The target is ASD47_22965, a UPF0311 protein from Caulobacter, or possibly one domain of it. Its site combines strands bearing methionines and other nonpolar residues with loops rich in lysine and aspartate.

Target sequence: MFAVALGLATPVAAQAPADTAPTRLVFEEVVTMGPTQIIGDTPLGRRQRMPITGGTFKGEKLAGRVLPGADWQLVRADGTITINAEYMIETDDKVQIHVHNVGIVRLPKKDGDKFYMWAAPTFEAPIGRYDWLNQAIFVSKVEAAGDKDHPAARILIYQVD

The binder is a 118-residue nanobody, starting from: QVQLQESGGGLVQAGGSLRLSCAASAADISYYNMGWYRQAPGKERAAAAAAYKDGSTLAADSVKGRFTISRDNAKNTVYLQMNSLKPEDTAVYYCAAWNIFISNEAYWGQGTQVTVSS

Predicted starting complex, target first:
Amino acid sequence: MFAVALGLATPVAAQAPADTAPTRLVFEEVVTMGPTQIIGDTPLGRRQRMPITGGTFKGEKLAGRVLPGADWQLVRADGTITINAEYMIETDDKVQIHVHNVGIVRLPKKDGDKFYMWAAPTFEAPIGRYDWLNQAIFVSKVEAAGDKDHPAARILIYQVD
Amino acid sequence: QVQLQESGGGLVQAGGSLRLSCAASAADISYYNMGWYRQAPGKERAAAAAAYKDGSTLAADSVKGRFTISRDNAKNTVYLQMNSLKPEDTAVYYCAAWNIFISNEAYWGQGTQVTVSS
């Protein structure tokens, strides 16, 4: 006598879209900044360049240093800043990867508000060990990481899964 | 960390002028961007003018040509000269200090009332 227990198929509940997108932290950078270089008012807005002087990055799958580059910022009429950074990173095993990070800094409007500092980096890595950087969408959170003498930003890189 | 105290508000007739002051303590404003924000009744706080630490300034379109921000780093003080005042300039005016490479938050004063009567 063979009783096969029919597993009750759970009804597939209608699923609302999740309120959050799935992401995971893959690495973080600490990026050092040089003095702001002012171009001034242009037809696109107030233009300034923030030199990137160096830094470090680390994560489970890669670590290394940030190479010099720049953030070509635009200050909008309402004070919102657009991030447009280009630089290289170099891994501990000496692989160079191009980073292009585009984002927004929104100033706080009331007591207790924090800056909104988010971006969407893209990577160009050589085929091989770091090719997974070419194969996904990323977002980044930007945070203060320096002091009055050593301006710096922390950049948390999340992969969208 | 940065403590800010506004002064110079009050009642003024339309077309008049006021000069607001913001004295900072506990930090040197030369490391900060500084600004004036205003909040009219029932509205969100909005930017009026900014004096960035690099020396540049920005003014909202609604106050361009009428309001002038300045900073005196030696006195640790920021000013807002408000000319040709209108009743719609009636608001609480707040001083702010910020630097996104030092802190994730801005620092605010307690505010000073400006009332422009017709």

Numbering runs sequentially along each chain, not by an antibody scheme. All structures and binding changes here are computed, not measured. Each candidate carries swaps in the binder and is compared with the reference, the best design so far.

## Candidate 1

Swapping tyrosine 31 to aspartate in CDR1, with tryptophan 98 to lysine and isoleucine 102 to leucine in CDR3, makes predicted binding far weaker. Originally, Trp98 rests on the target's Leu107 and Phe115, Tyr31 on its Lys148, and Ile102 on its Asp147 and Lys148. The candidate has no reliable pose. Putting a charge against nonpolar residues is a plausible cause, but no swap is isolated.

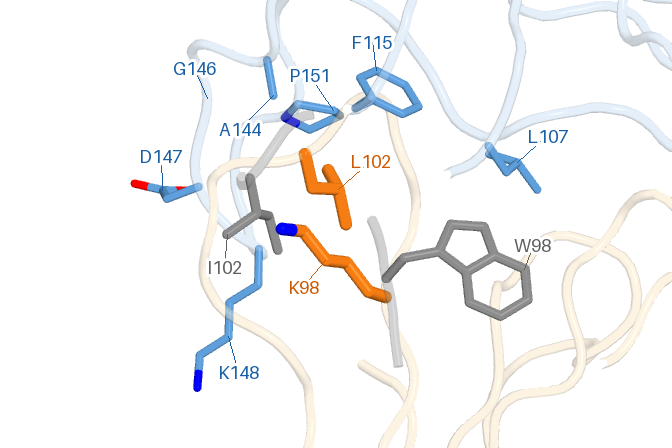
Isoleucine 102 to leucine and tryptophan 98 to lysine near target Leu107, Phe115, Asp147 and Lys148, with old side chains gray, new ones orange and target residues blue. Here and below, any dashes link polar atoms that lie close in one sampled model; some don't hold up in repeat predictions, and the text doesn't count them.

## Candidate 2

With tyrosine 31 to tryptophan, the modelled association is on par with the reference. Either ring lies against target Lys148, so the larger one seems to add nothing. Tyr31 stays.

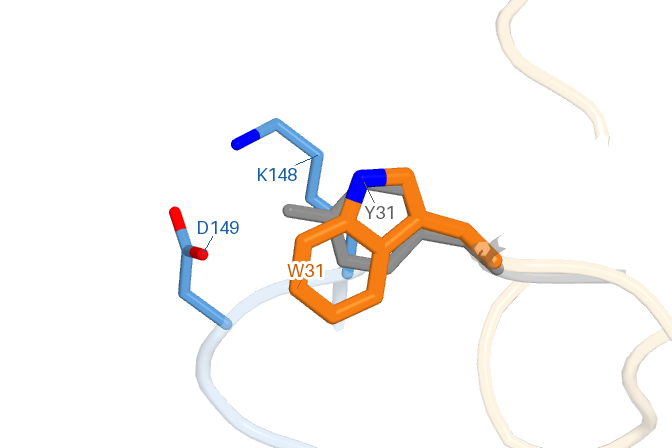
Tyrosine 31 to tryptophan beside target Lys148 and Asp149.

## Candidate 3

Introducing tyrosine 52 to aspartate in CDR2 and asparagine 104 to aspartate in CDR3 leaves predicted affinity about the same. Position 52 leaves target Arg46 and only grazes Ile38. Asp104 stops packing on target Glu143 but, shaped much like asparagine, preserves the hydrogen bonds to the backbone of Phe115 and Ala144. Neither swap is kept.

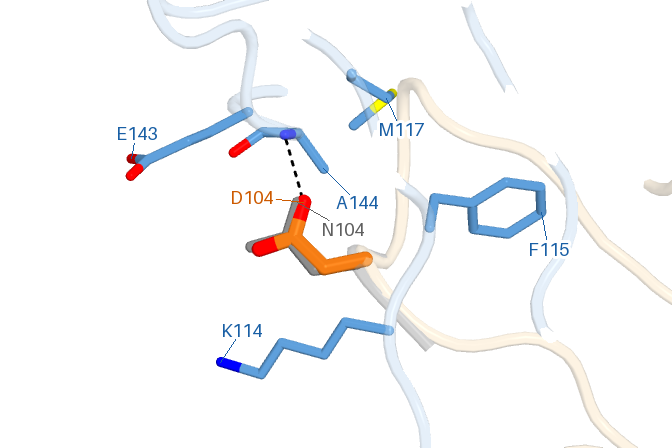
Asparagine 104 to aspartate near target Phe115, Glu143 and Ala144.

## Candidate 4

Together, isoleucine 102 to glutamine and asparagine 104 to tyrosine are predicted to be detrimental. Gln102 keeps its packing on target Asp147 and Lys148 and adds hydrogen bonding to their backbone. Tyr104 lies against target Glu143 and Ala144 but gives up the hydrogen bonds to Phe115 and Ala144, a loss that may outweigh glutamine's gain.

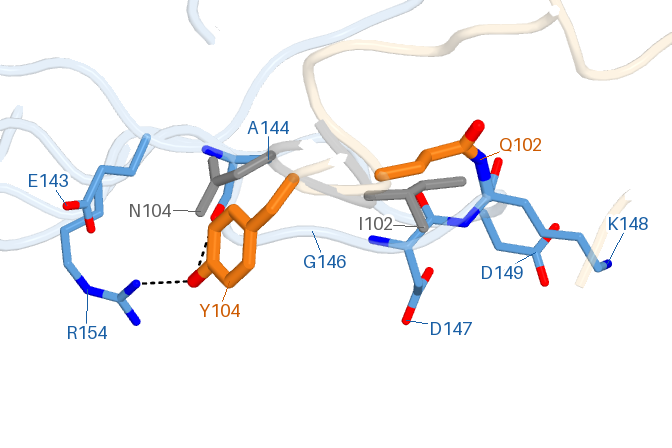
Asparagine 104 to tyrosine and isoleucine 102 to glutamine near target Glu143, Ala144, Asp147 and Lys148.

## Candidate 5

For phenylalanine 101 to leucine, isoleucine 102 to tyrosine and glutamate 105 to tyrosine, all in CDR3, the predicted outcome is a gain of affinity. Leu101 loses target Met50 and Ala153 but retains Met33, Pro151 and Ala152, and its backbone now bonds to Ala145 as well as Gly146. Tyr102 still covers target Asp147 and Lys148. Tyr105 settles on target Gly112, Asp113 and Lys114, a loop that glutamate only brushed.

Flat rings may suit these loops, though the swaps share the credit. This candidate becomes the reference.

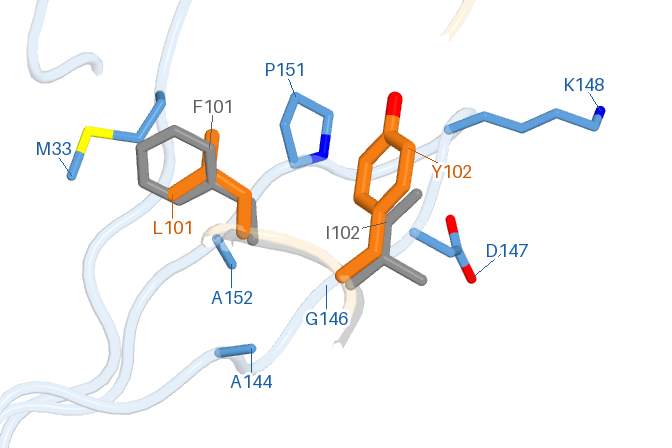
Phenylalanine 101 to leucine and isoleucine 102 to tyrosine near target Met33, Asp147, Lys148 and Pro151.

## Candidate 6

My read of the prediction for threonine 57 to tyrosine in CDR2, with tyrosine 102 to phenylalanine, is a large loss in affinity. The binder adopts a different pose. Position 57 loses its backbone hydrogen bond to target Arg46 and ends up grazing Lys109. Phe102 leaves target Asp147 and Lys148 for Phe115, Met117, Glu143 and Ala144. Either swap could drive the rearrangement.

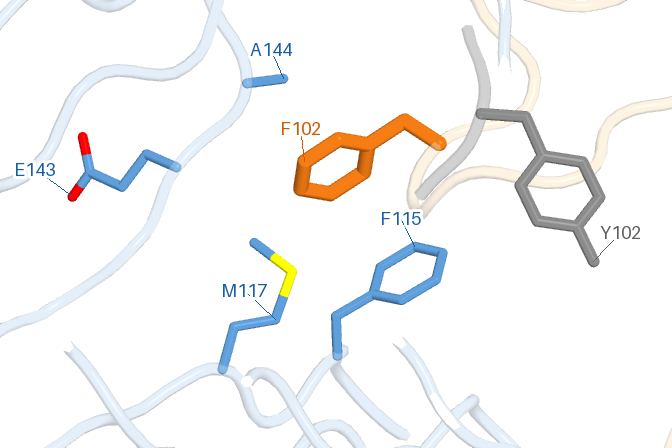
Tyrosine 102 to phenylalanine near target Phe115, Met117, Glu143 and Ala144, with the old binder laid onto the new pose.

## Candidate 7

Combining leucine 101 to phenylalanine, serine 103 to glycine and tyrosine 105 to histidine makes computed binding weaker. Phe101 regains target Met50 and Ala153 but drops the backbone bond to Ala145. His105 bonds to the backbone of target Gly112 but leaves Asp113. Binder Asn104 and Ala106 also lose packing, on target Glu143 and Phe115 respectively. Position 103 makes little contact either way, although glycine might loosen CDR3.

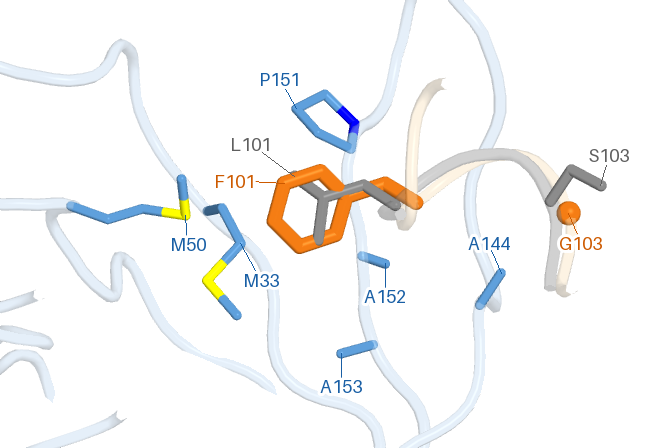
Leucine 101 to phenylalanine and serine 103 to glycine near target Met33, Met50, Ala144 and Pro151.

## Candidate 8

The binder carrying isoleucine 100 to phenylalanine and tyrosine 105 to glutamate is predicted to be level with the reference. Phe100 keeps the nonpolar patch of target Val105, Phe115 and Met117 and extends to Ile81, while Glu105 holds only Lys114. A gain may be cancelling a loss, or neither may matter much. The reference stands.

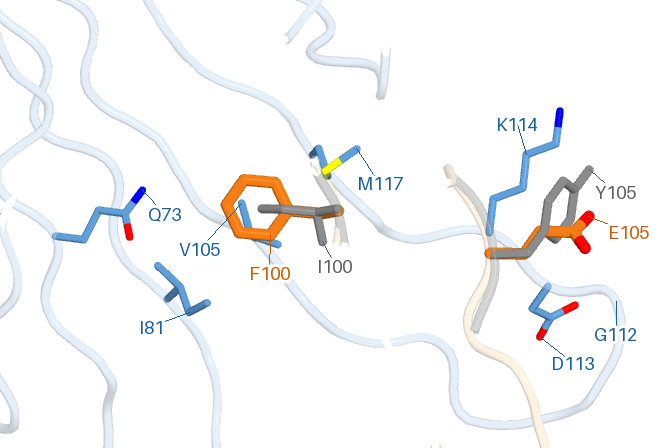
Isoleucine 100 to phenylalanine and tyrosine 105 to glutamate near target Ile81, Val105, Lys114 and Met117.

## Candidate 9

Introducing tyrosine 102 to lysine sharply lowers predicted affinity. Lys102 touches target Asp147 without forming a salt bridge and loses Lys148, while binder Leu101 slips off target Ala152. A flexible chain probably covers this loop less well than a ring, and Lys148 may repel its charge.

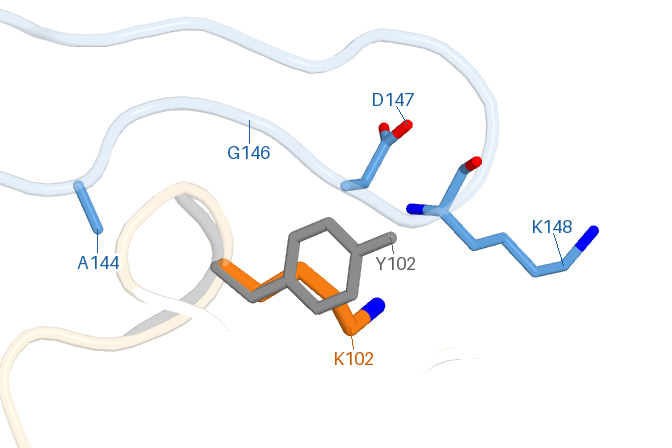
Tyrosine 102 to lysine beside target Asp147 and Lys148.

## Candidate 10

Tryptophan 98 to methionine is predicted to be severely detrimental. Met98 reaches target Leu107 but no longer Phe115, and the pose shifts. In the binder's framework, Glu44 loses its salt bridge to target Lys109, and Trp108 comes off target Asp111. This lone swap suggests that nonpolar character is not enough here: the broad, rigid ring appears to seat the binder.

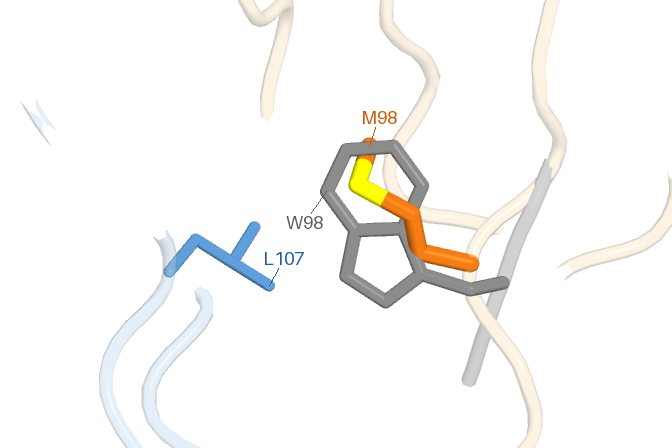
Tryptophan 98 to methionine beside target Leu107, with the old binder laid onto the new pose.

## Candidate 11

For tyrosine 52 to phenylalanine, alanine 59 to leucine and asparagine 104 to aspartate, the predicted outcome is no real change. In CDR2, either ring at 52 only skims target Val75, and position 59 goes from brushing target Ala77 to no lasting contact. Asp104 again preserves asparagine's hydrogen bonds, with no evident net cost from the like charge of nearby target Glu143. Nothing carries forward.

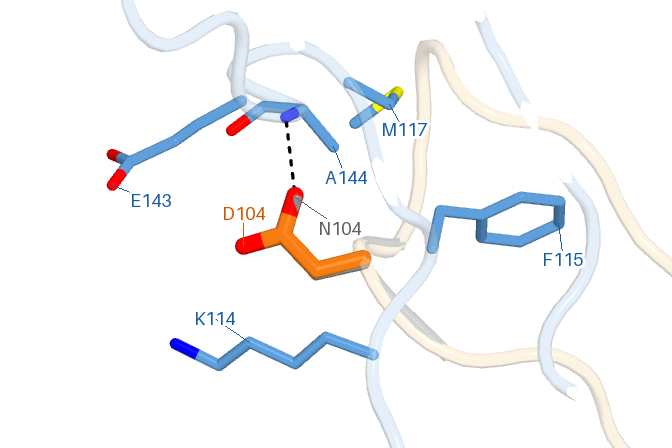
Asparagine 104 to aspartate near target Lys114, Phe115, Glu143 and Ala144.

## Candidate 12

I read the prediction for alanine 106 to methionine, in CDR3, as a gain in affinity. Alanine touches target Phe115, whereas methionine also reaches Pro108. The longer nonpolar chain probably fills spare room between them, enough to outweigh binder Leu101 losing target Ala152. This is the new reference.

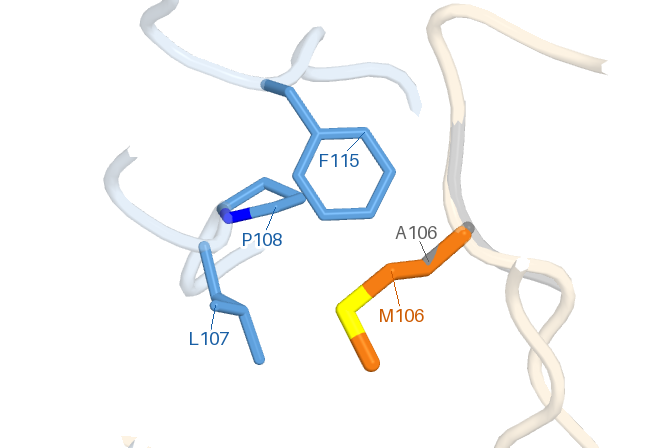
Alanine 106 to methionine beside target Leu107, Pro108 and Phe115.

## Candidate 13

Swapping aspartate 54 to glycine in CDR2 and asparagine 104 to threonine makes modelled binding weaker. Gly54 has no side chain to rest on target Ile38. Thr104 keeps the backbone bond to target Phe115 but loses the hydrogen bond to Ala144 and the packing on Lys114 and Glu143. The salt bridge from binder Arg45 to target Asp111 also goes. Either swap could be responsible.

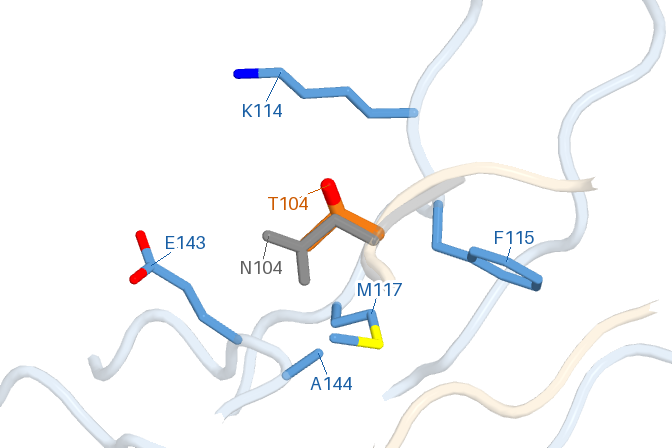
Asparagine 104 to threonine near target Lys114, Phe115, Glu143 and Ala144.

## Candidate 14

With leucine 58 to phenylalanine in CDR2 and tyrosine 102 to histidine, the predicted association is less favorable than the reference's. Position 58 stays marginal, near target Ala77. The smaller His102 holds target Asp147 but loses Lys148, as lysine did. That is the likelier cost, and a salt bridge gained between binder Asp54 and target Arg46 does not make up the difference.

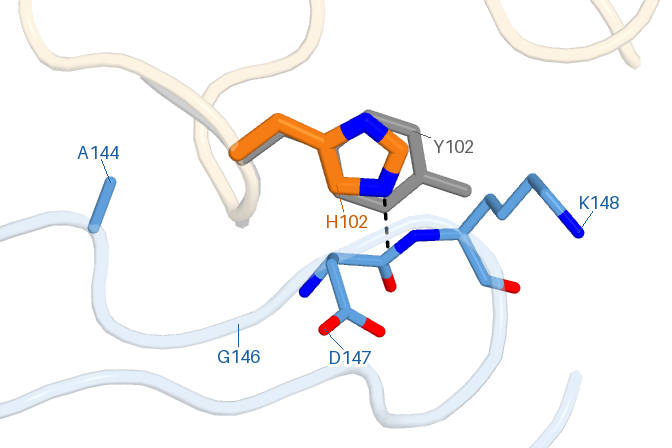
Tyrosine 102 to histidine beside target Asp147 and Lys148.

## Candidate 15

Introducing aspartate 54 to glutamate and threonine 57 to proline raises predicted affinity. Their own contacts hardly change: position 54 stays on target Ile38, and 57 only grazes Arg46. Binder Ser56 now hydrogen-bonds to target Arg46 through backbone rather than side chain, and Leu101 recovers target Ala152. Proline may stiffen CDR2 usefully, but the contacts do not settle the cause. Both swaps enter the reference.

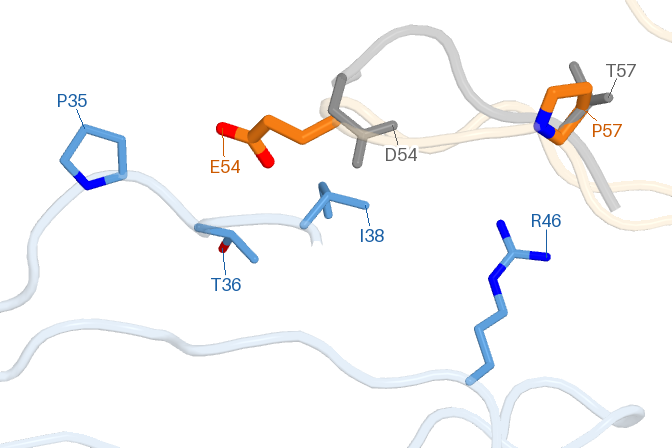
Aspartate 54 to glutamate and threonine 57 to proline near target Ile38 and Arg46.

## Candidate 16

Glycine 55 to asparagine, in CDR2, is predicted to harm binding. Both residues sit only loosely by target Ile38 and Arg46, but binder Leu58 loses its packing on target Ala77. Direct contacts explain little here; the loop may need a backbone shape that glycine adopts more easily.

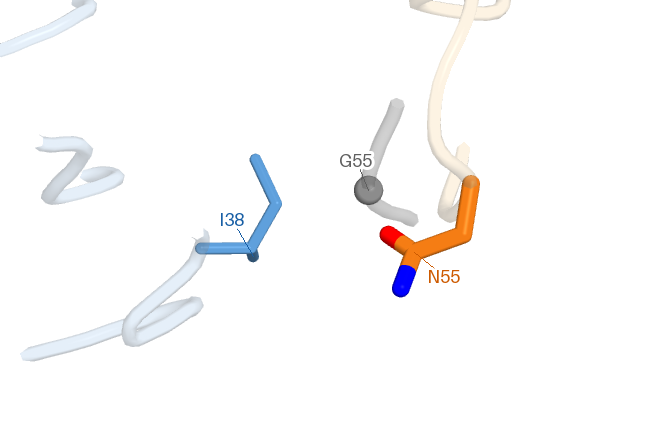
Glycine 55 to asparagine beside target Ile38.

## Candidate 17

For tryptophan 98 to arginine, leucine 101 to proline and methionine 106 to leucine, the predicted outcome is a large loss of affinity. No dependable pose emerges. Trp98 and Met106 had shared target Leu107 and Phe115, where a charge should fit poorly. Proline also lacks the backbone NH that Leu101 can offer the target's Ala145–Gly146 stretch. The effects cannot be separated.

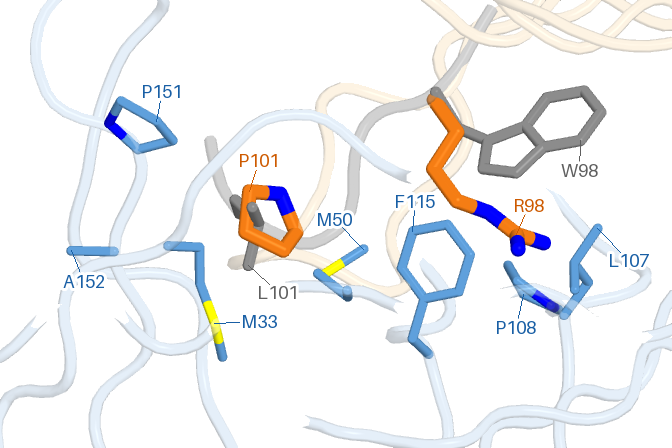
Leucine 101 to proline and tryptophan 98 to arginine near target Met33, Leu107, Phe115 and Pro151, with the variant laid onto the earlier design's pose.

## Candidate 18

My read of the prediction for tyrosine 102 to aspartate is a loss in affinity. Packing on target Asp147 and Lys148 gives way to faint contact with Ala144, Gly146 and Asp147. Aspartate is probably too short to cover the loop, and Asp147 may repel it. Tyr102 stays.

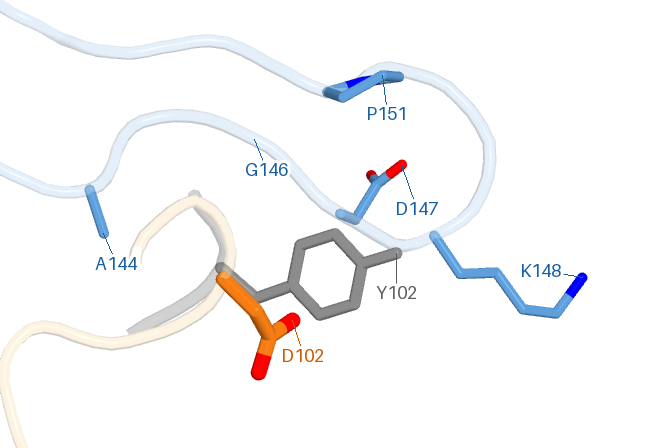
Tyrosine 102 to aspartate near target Ala144, Gly146, Asp147 and Lys148.

## The design and what the target favors

Candidate 15 is the best overall, with a confidently modelled interface and predicted binding far better than the start's. It carries the new residues Glu54, Pro57, Leu101, Tyr102, Tyr105 and Met106.

Final sequence: QVQLQESGGGLVQAGGSLRLSCAASAADISYYNMGWYRQAPGKERAAAAAAYKEGSPLAADSVKGRFTISRDNAKNTVYLQMNSLKPEDTAVYYCAAWNILYSNYMYWGQGTQVTVSS

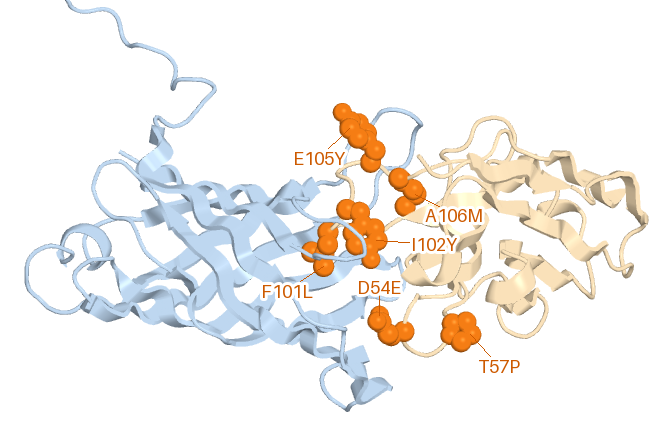
The whole final complex, with the target pale blue, the binder pale orange and side chains that differ from the start as orange spheres.

The predictions favor an interface carried by CDR3. The clearest preferences, each tested alone, are binder Trp98 on target Leu107 and Phe115, Met106 reaching target Pro108, and Tyr102 spanning target Asp147 and Lys148.

Evidence from combined swaps is softer. It favors nonpolar side chains at binder positions 100 and 101, with the backbone of 101 free to hydrogen-bond. Asparagine or aspartate at 104 keeps the bond to target Ala144, and tyrosine at 105 covers the loop around target Asp113. In CDR2, Glu54 and Pro57 are favored as a pair, with Gly55 retained. Framework Glu44 and Arg45 form salt bridges with target Lys109 and Asp111, though neither was varied.

The predictions argue against replacing Trp98 with a slimmer or charged residue, placing a charge at 102, and giving up the hydrogen bonds at 104. Even on this target's charged loops, they tend to favor side chains that cover the surface over ones that merely offer an opposite charge.